The binder covers a largely helical patch on a response regulator receiver domain-containing protein from Chitinophaga niabensis. Two target helices and a loop form this surface, which offers a pair of phenylalanines next to an acidic stretch.

Target sequence: MAQTYTSILIVDDDIDDAEMFQDALHFVDASVRCIFSKDGVAALKLLETSPQENLPDLIVLDMNMPRMNGKQCLQKIKASHKLSDIPVIIYSTSQLEEDVKQTHQMGALNFITKPSKFSDLVTIAKEILEGRCAFPS

Starting binder, a 66-residue minibinder: SPSAAARDALARRMGEELGLSPASLLAQIRRILRENPQGEELVDRLSRRFGFSPSARDEFLREARQ

Modelled complex:
């Protein structure tokens, strides 16, 4: 039992994608607490108003959201003294190498392309929860 | 019986999708139900994702709770 994360904020405007990711996490470990925000503006408000002890220990962040896209949200998280130590995984339909490179340079823990099969998502969830989901340094 | 056969066919299909034998899948669901108060909600959402009928889901849950 190598549980790295226990409280995960999922930021995604697609409720089906957010629920599928939660289900995969819970299939691997049903005790993981999942918090949802529908966009980056709401996510930042939640994070900035939360006491330090209540902050999630991982943020899973969609790239393509209305009002504030994932790059803008990542930048604000990493620029915040309060939030910058929270690891951020980008979770996107994008396959563009430039998006992967830019988000890595901005301090994302990893960039994951949304899989089409639930079994692949369960595999990804297992790697995340076992602490094996980071860019090579 | 027809409902048992339907349950077994759905368990095999779900297991194949997840890379688990039916026995391993059942063991995993039993673990989830034992360890977490929200385990039944998870199984319900998984049942919808894999297309379990309500009767097949109920029979699978009864077996998992043994």
């Amino acid at each position: 039992m190598a549980q790295t994360y226990t409280s995960i904020l999922i930021v995604d405007d697609d409720i089906d994608d957010a629920e599928m990711f939660q289900d995969a996490l819970h299939f691997v470990d049903a005790s993981v607490r999942c918090i949802f925000s529908k966009d980056g503006v709401a996510a930042l408000k939640l994070l900035e108003t939360s006491p330090q002890e209540n902050l999630p220990d991982l943020i899973v962040l969609d790239m393509n959201m209305p009002r504030m896209n994932g790059k803008q949200c990542l930048q604000k998280i990493k620029a915040s003294h309060k939030l910058s130590d929270i690891p951020v995984i980008i979770y996107s339909t994008s396959q563009l190498e430039e998006d992967v490179k830019q988000t890595h340079q901005m301090g994302a823990l990893n960039f994951i392309t949304k899989p089409s099969k639930f079994s692949d998502l369960v595999t990804i969830a297992k790697e995340i929860l076992e602490g094996r989901c980071a860019f090579p340094s | 019986s027809p409902s048992a056969a339907a349950r077994d066919a759905l368990a095999r299909r779900m297991g194949e999708e997840l890379g688990l034998s039916p026995a391993s899948l059942l063991a995993q669901i039993r673990r989830i139900l034992r360890e977490n108060p929200q385990g039944e909600e998870l199984v319900d959402r998984l049942s919808r994702r894999f297309g379990f009928s309500p009767s097949a889901r109920d029979e699978f849950l009864r077996e998992a709770r043994q």

The structures here are modeled, so every effect on binding is a prediction and not a measurement.

At the start, binder Leu18, Leu20, Leu25, Gln28 and Ile32 gather around target Phe27. The binder's third helix lies against target Asp23, His26 and Phe118. Mutations are always in the binder, and each mutant is built from and compared with the running best, initially the starting design.

## Mutant 1: positions 45 and 46

We begin with Arg45 to Glu and Leu46 to Thr. Arg45 forms a salt bridge with target Asp23 and a hydrogen bond with target Gln22, while Leu46 rests on target Phe118.

The pair is likely, relative to the running best, very detrimental to binding. No reliable bound arrangement emerges, so we can only reason from the old contacts. Glutamate would face a like charge, and threonine offers the ring less nonpolar surface.

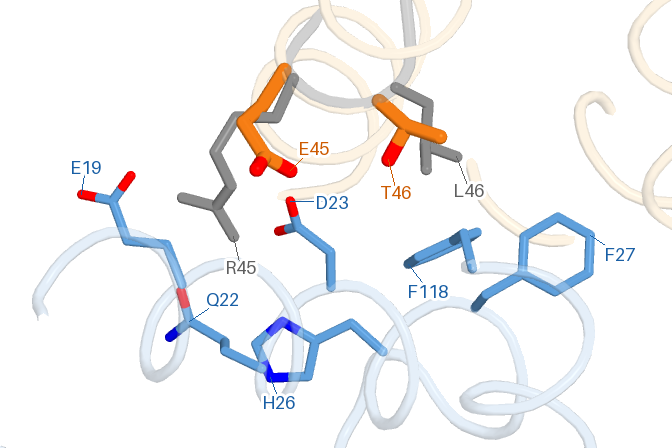
Arg45 to Glu and Leu46 to Thr, overlaid on the earlier pose near target Asp23 and Phe118, with old side chains gray, new ones orange and target residues blue. The close-ups each come from a single predicted structure, whose polar contacts are dashed; a bond that most other predictions lack is treated as absent in the text.

## Mutant 2: positions 32 and 35

Ile32 to Arg comes with Glu35 to Ser, both in the second helix. Ile32 lies against target Phe27, and Glu35 has no lasting target contact.

Binding outlook: likely strongly negative. The model cannot place this binder with confidence. A long, charged side chain plausibly disrupts the nonpolar cluster around the ring, though the serine may contribute.

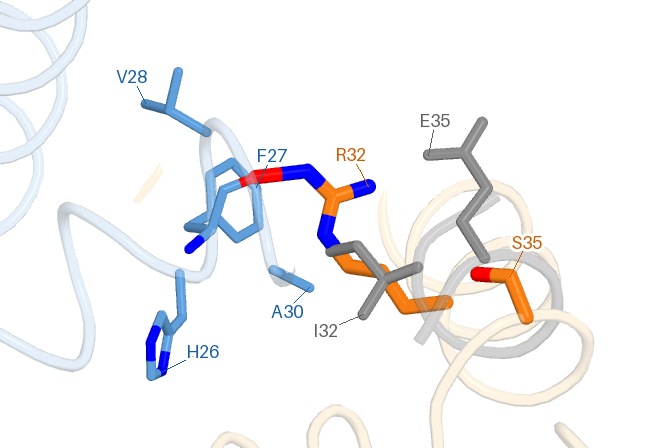
Ile32 to Arg and Glu35 to Ser, with target Phe27 and Ala30.

## Mutant 3: positions 18 and 45

Next are Leu18 to Phe and Arg45 to Ala. From the first helix, Leu18 reaches target Phe27, Phe118 and Ser119; Arg45 pairs with target Asp23.

This mutant should bind far less avidly than the running best. Its placement is uncertain. Alanine cannot make the salt bridge, and a rigid ring may fit poorly where leucine meets both target phenylalanines.

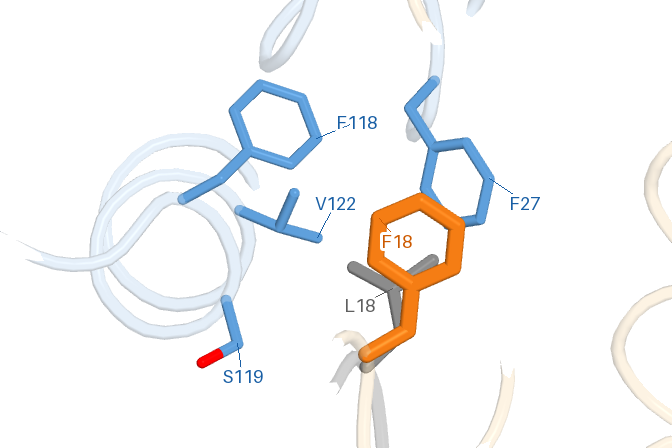
Leu18 to Phe, overlaid on the earlier pose beside target Phe27 and Phe118.

## Mutant 4: positions 45 and 46

Arg45 to Gly and Leu46 to Ile alter the neighbors that meet target Asp23 and Phe118, respectively.

Relative to the running best, these mutations are likely detrimental to binding, and no dependable pose results. Glycine removes the charge and tends to loosen a helix. Isoleucine stays nonpolar but branches closer to the backbone, which may change its fit.

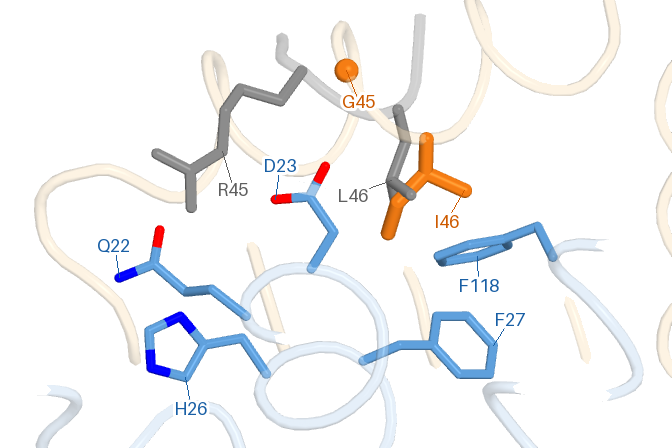
Arg45 to Gly and Leu46 to Ile, with target Asp23 and Phe118.

## Mutant 5: positions 36 and 45

Here we have Asn36 to Thr and Arg45 to Lys. Asn36, in a loop, hydrogen-bonds to the backbone of target Ala30, and Arg45 engages target Gln22 and Asp23.

Binding outlook: likely negative. The docking is again doubtful, although the positive charge survives. Arginine's reach and multiple hydrogen-bond donors may matter, or threonine may fail to replace the loop's hydrogen bond.

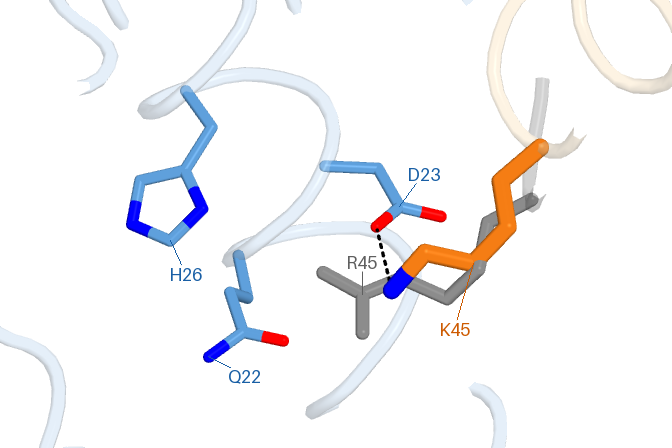
Arg45 to Lys, with target Gln22, Asp23 and His26.

## Mutant 6: positions 29 and 45

Ile29 to Met accompanies Arg45 to Tyr. Ile29 only grazes target Phe27, while Arg45 supplies a salt bridge to target Asp23.

The mutant should bind much less avidly than the running best, and it finds no convincing pose. Tyrosine is bulky and uncharged, so the lost ion pair is a reasonable suspect. Methionine could also disturb the binder's own packing.

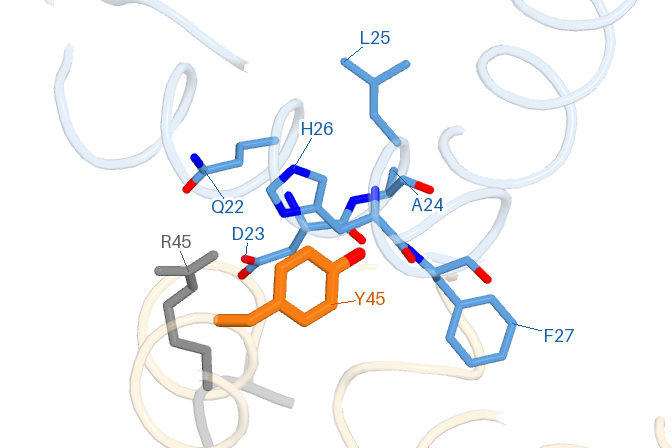
Arg45 to Tyr, overlaid on the earlier pose near target Gln22, Asp23 and His26.

## Mutant 7: positions 25 and 45

Consider Leu25 to Lys with Arg45 to Pro. Leu25 sits against target Phe27, and Arg45 against target Asp23.

These changes are likely highly detrimental to binding compared with the running best. The complex is too uncertain to read contacts from. Lysine would bring charge into a nonpolar cluster, while proline forfeits the salt bridge and may kink the third helix.

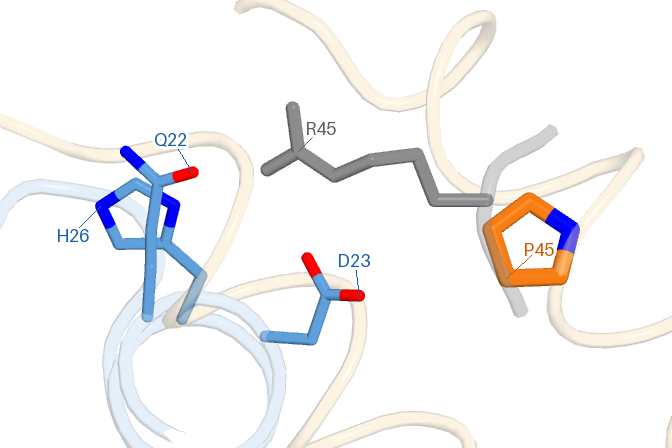
Arg45 to Pro, overlaid on the earlier pose near target Gln22 and Asp23.

## Mutant 8: positions 17 and 28

The mutations are Glu17 to Lys and Gln28 to His. Glu17 makes a backbone hydrogen bond with target Ser119. Gln28 leans on target Phe27 and hydrogen-bonds to its backbone.

Binding outlook: likely very negative. No trustworthy pose is found. Histidine's short, stiff side chain may miss the backbone that glutamine reaches, but we cannot separate this from the charge reversal at binder position 17.

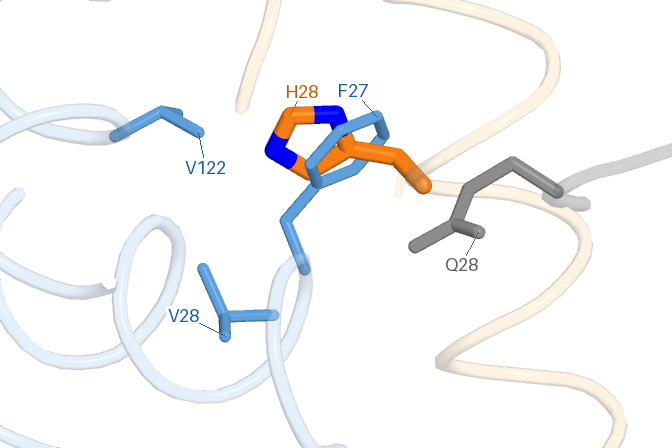
Gln28 to His, overlaid on the earlier pose beside target Phe27 and Val28.

## Mutant 9: positions 32 and 36

Ile32 to Met is paired with Asn36 to Pro. Ile32 touches target Phe27, and Asn36 both touches and hydrogen-bonds to target Ala30.

This mutant should bind far less avidly than the running best, with no well-defined position on the target. Proline cannot donate a hydrogen bond and constrains the loop. Flexible methionine may also support the ring less firmly.

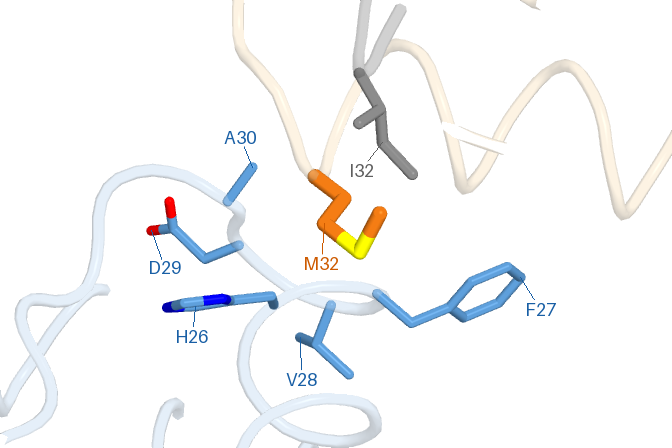
Ile32 to Met, overlaid on the earlier pose near target Phe27 and Ala30.

## Mutant 10: positions 32 and 50

Now take Ile32 to Leu and Phe50 to Leu. Ile32 contacts target Phe27; Phe50, in the third helix, makes no consistent target contact.

Relative to the running best, the pair is likely detrimental to binding, and its pose is unreliable. Both changes preserve nonpolar character, which points toward shape. Isoleucine's branching may suit the target ring, or Phe50 may help support the binder's fold.

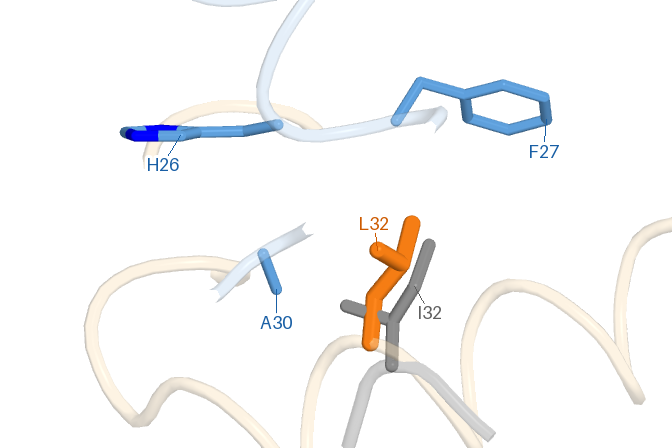
Ile32 to Leu, with target His26, Phe27 and Ala30.

## Mutant 11: positions 20 and 49

Leu20 to Glu comes with Arg49 to His. Leu20 reaches target Phe27 from a loop. Arg49 lies on target Met20 and Phe118 and forms a salt bridge with target Asp23.

Binding outlook: likely strongly negative. The model settles on no clear arrangement. Glutamate probably suits the aromatic surface poorly, and histidine, shorter and mostly uncharged, is unlikely to replace arginine's ion pair.

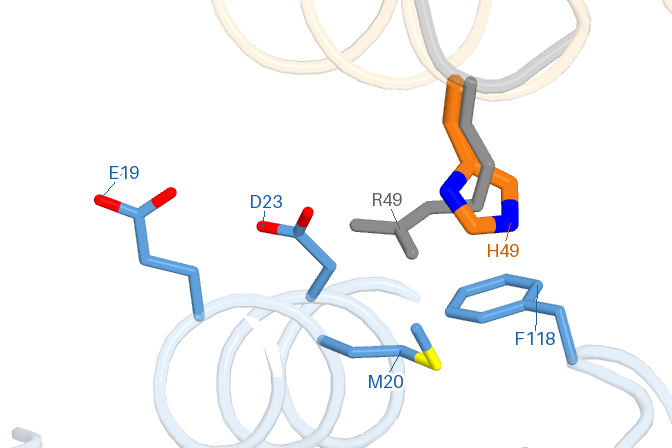
Arg49 to His, overlaid on the earlier pose near target Met20, Asp23 and Phe118.

## Mutant 12: positions 35 and 50

Glu35 to Ile and Phe50 to Tyr change two residues that have no persistent contact with the target.

The mutant should bind more avidly than the running best, and it takes over that role. Ile35 now packs against target Ala30 and Ser31, while Tyr50 still has no steady partner. Elsewhere, binder Leu18 gains contact with target Val122, and binder Glu17 and Arg31 lose their hydrogen bonds to target Ser119 and Val28. Added nonpolar coverage of the target loop is a plausible explanation, though neither mutation is tested alone.

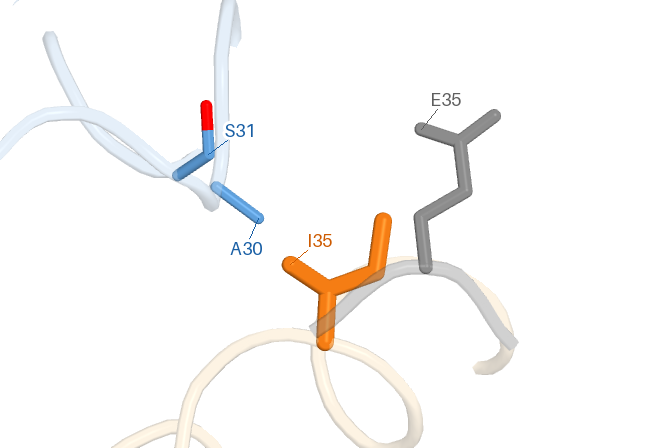
Glu35 to Ile, with target Ala30 and Ser31.

## Mutant 13: positions 27 and 28

We next make binder Ala27 to Glu and Gln28 to Arg. Ala27 has no regular target contact, whereas Gln28 rests on target Phe27 and bonds to its backbone.

Together they are likely about neutral for binding relative to the running best, and they are not kept. Binder Glu27 gains no partner, and Arg28 reproduces both of glutamine's interactions. Arginine appears to be a workable substitute, since it also has a flexible stem ending in hydrogen-bond donors.

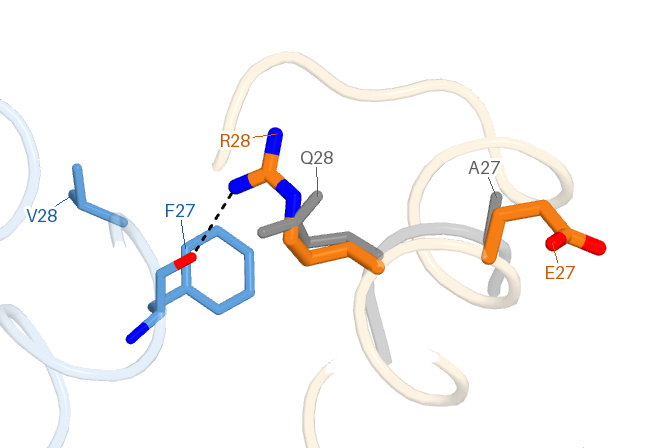
Ala27 to Glu and Gln28 to Arg, with target Phe27 and Val28.

## Mutant 14: positions 17 and 28

Gln28 to Arg returns, this time with Glu17 to Asp. Gln28 meets the ring and backbone of target Phe27, and Glu17 now only brushes target Ser119.

Binding outlook: likely positive. Both mutations enter the running best. Arg28 keeps the same interactions, Asp17 remains marginal, and binder Leu46 gains contact with target Phe27. A subtle repacking may be responsible, but the contacts at the mutated positions do not explain the gain.

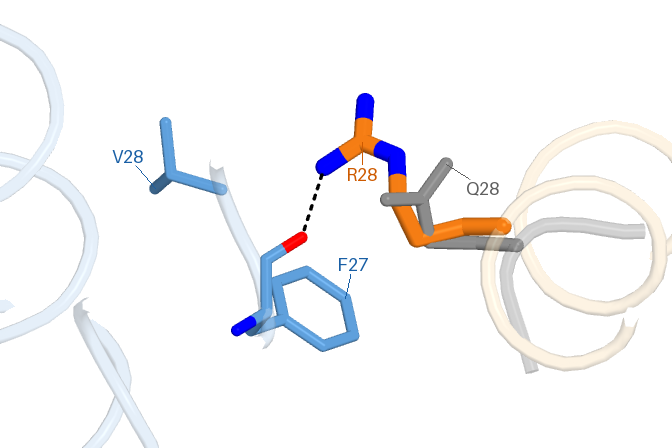
Gln28 to Arg, with target Phe27 and Val28.

## Mutant 15: positions 18 and 45

The pair is Leu18 to Arg and Arg45 to Asp. Leu18 touches target Phe27, Phe118, Ser119 and Val122. Arg45 now lies along target Glu19 and retains its salt bridge with target Asp23.

This mutant should bind far less avidly than the running best, and it cannot be docked with confidence. Both changes look mismatched: one puts charge in a mostly nonpolar site, and the other sets an acid beside two target acids.

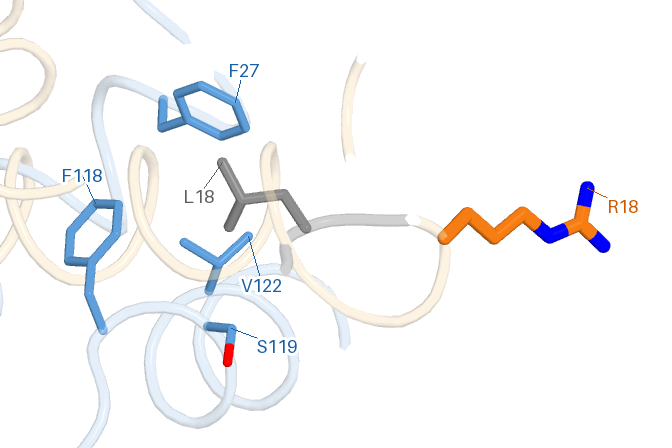
Leu18 to Arg, overlaid on the earlier pose near target Phe27, Phe118 and Val122.

## Mutant 16: positions 42 and 47

Leu42 to Ile and Ser47 to Ala both fall in the third helix. Leu42 contacts target Asp23 and His26, while Ser47 has no stable target contact.

These mutations are likely beneficial for binding relative to the running best, and both are carried forward. Ile42 keeps target His26 but no longer touches target Asp23, and Ala47 gains no partner. New contacts therefore do not account for the result. Alanine may stabilize the helix, or isoleucine may leave the target aspartate less crowded.

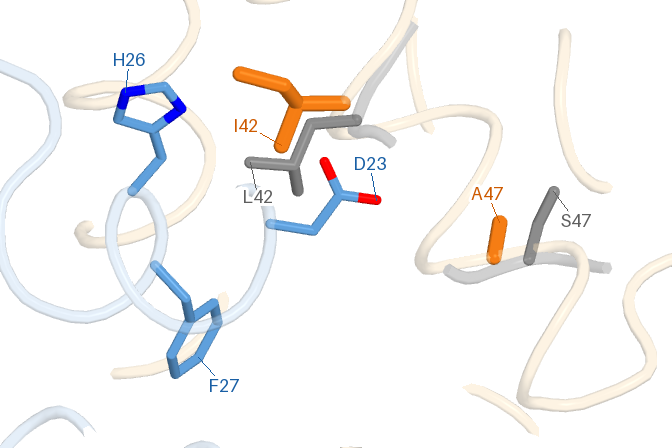
Leu42 to Ile and Ser47 to Ala, with target Asp23 and His26.

## Mutant 17: positions 20 and 28

Leu20 to Asp is combined with Arg28 to Leu. Both old residues pack against target Phe27, and Arg28 also hydrogen-bonds to its backbone.

Binding outlook: likely very negative. No credible pose remains. Leucine's side chain cannot supply that hydrogen bond, and aspartate, like glutamate earlier, probably makes a poor neighbor for the ring.

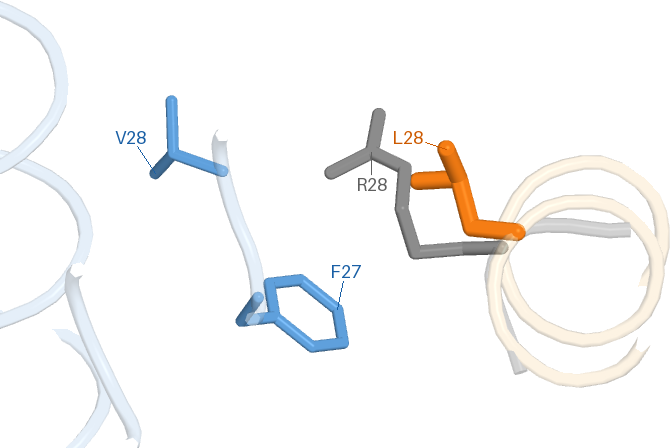
Arg28 to Leu, overlaid on the earlier pose beside target Phe27 and Val28.

## Mutant 18: positions 18 and 42

Here the changes are Leu18 to Gly and Ile42 to Pro. Leu18 spans target Phe27, Phe118, Ser119 and Val122, and Ile42 rests on target His26.

The mutant should bind much less avidly than the running best, and its placement is unresolved. Glycine would leave a gap where leucine joins two target helices. Both substitutions may also destabilize the binder helices that carry them.

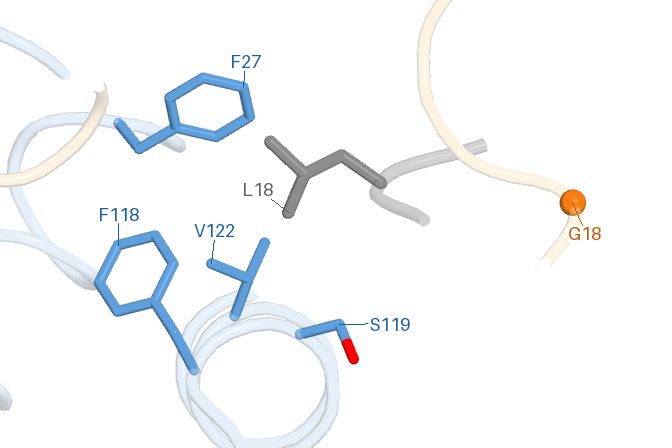
Leu18 to Gly, overlaid on the earlier pose near target Phe27, Phe118 and Val122.

## Mutant 19: positions 45 and 49

Arg45 to Val and Arg49 to Ile replace both salt-bridge partners of target Asp23. Arg45 also touches target Glu19, and Arg49 touches target Met20 and Phe118.

Relative to the running best, the pair is likely severely detrimental to binding. The model yields no secure pose. Short nonpolar side chains would presumably leave the target aspartate without a countercharge at the interface.

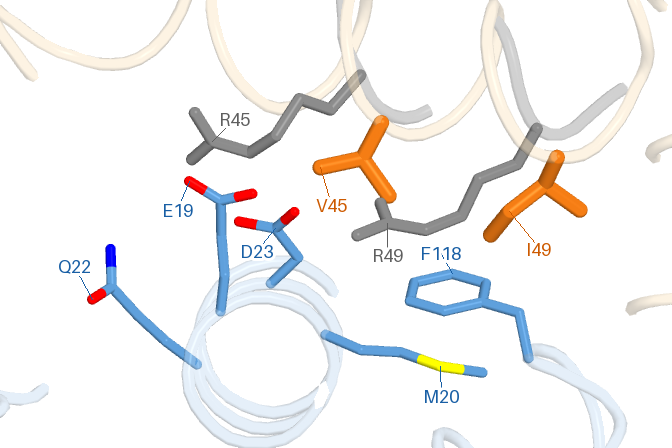
Arg45 to Val and Arg49 to Ile, overlaid on the earlier pose near target Glu19, Asp23 and Phe118.

## The resulting design and its target

The best design overall is mutant 16: SPSAAARDALARRMGEDLGLSPASLLARIRRILRINPQGEEIVDRLARRYGFSPSARDEFLREARQ

It carries Glu17 to Asp, Gln28 to Arg, Glu35 to Ile, Leu42 to Ile, Ser47 to Ala and Phe50 to Tyr. It is predicted to bind far better than the starting design, with a confidently modeled interface. In this final model, binder Asp17 hydrogen-bonds to target Ser119 and binder Tyr50 packs against target Phe118, although neither contact was established when those mutations first appeared.

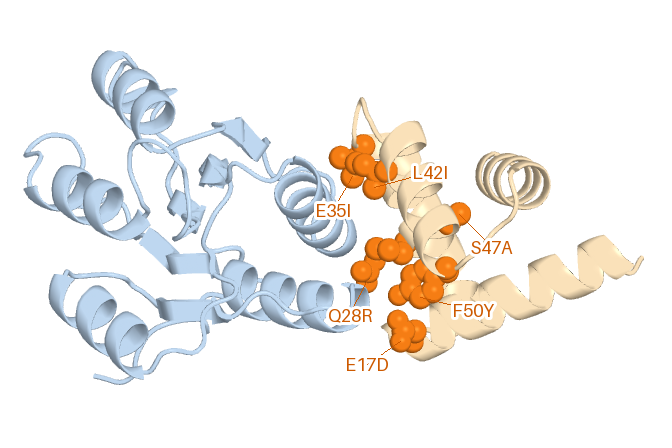
The final complex, with the target pale blue, the binder pale orange and side chains that differ from the start as orange spheres.

Because the mutations come in pairs, preferences at single positions remain inferences. The predictions favor a close-fitting aliphatic cluster around target Phe27, made of binder Leu18, Leu20, Leu25 and Ile32, with Leu18 and Leu46 also covering target Phe118. Binder position 28 appears to need a flexible hydrogen-bond donor, glutamine or arginine, for the backbone of target Phe27.

At target Asp23, the predictions favor arginine at both binder positions 45 and 49. Around the edges, they favor designs with binder Ile42 on target His26, binder Ile35 on target Ala30 and Ser31, and binder Asn36 bonded to the backbone of target Ala30.

They disfavor charged replacements for the aliphatic cluster, acids facing target Asp23, and glycine or proline at helical contact positions. Even conservative swaps deserve caution at binder positions 18, 32, 45 and 46, where every replacement tried belongs to a mutant predicted to bind less well.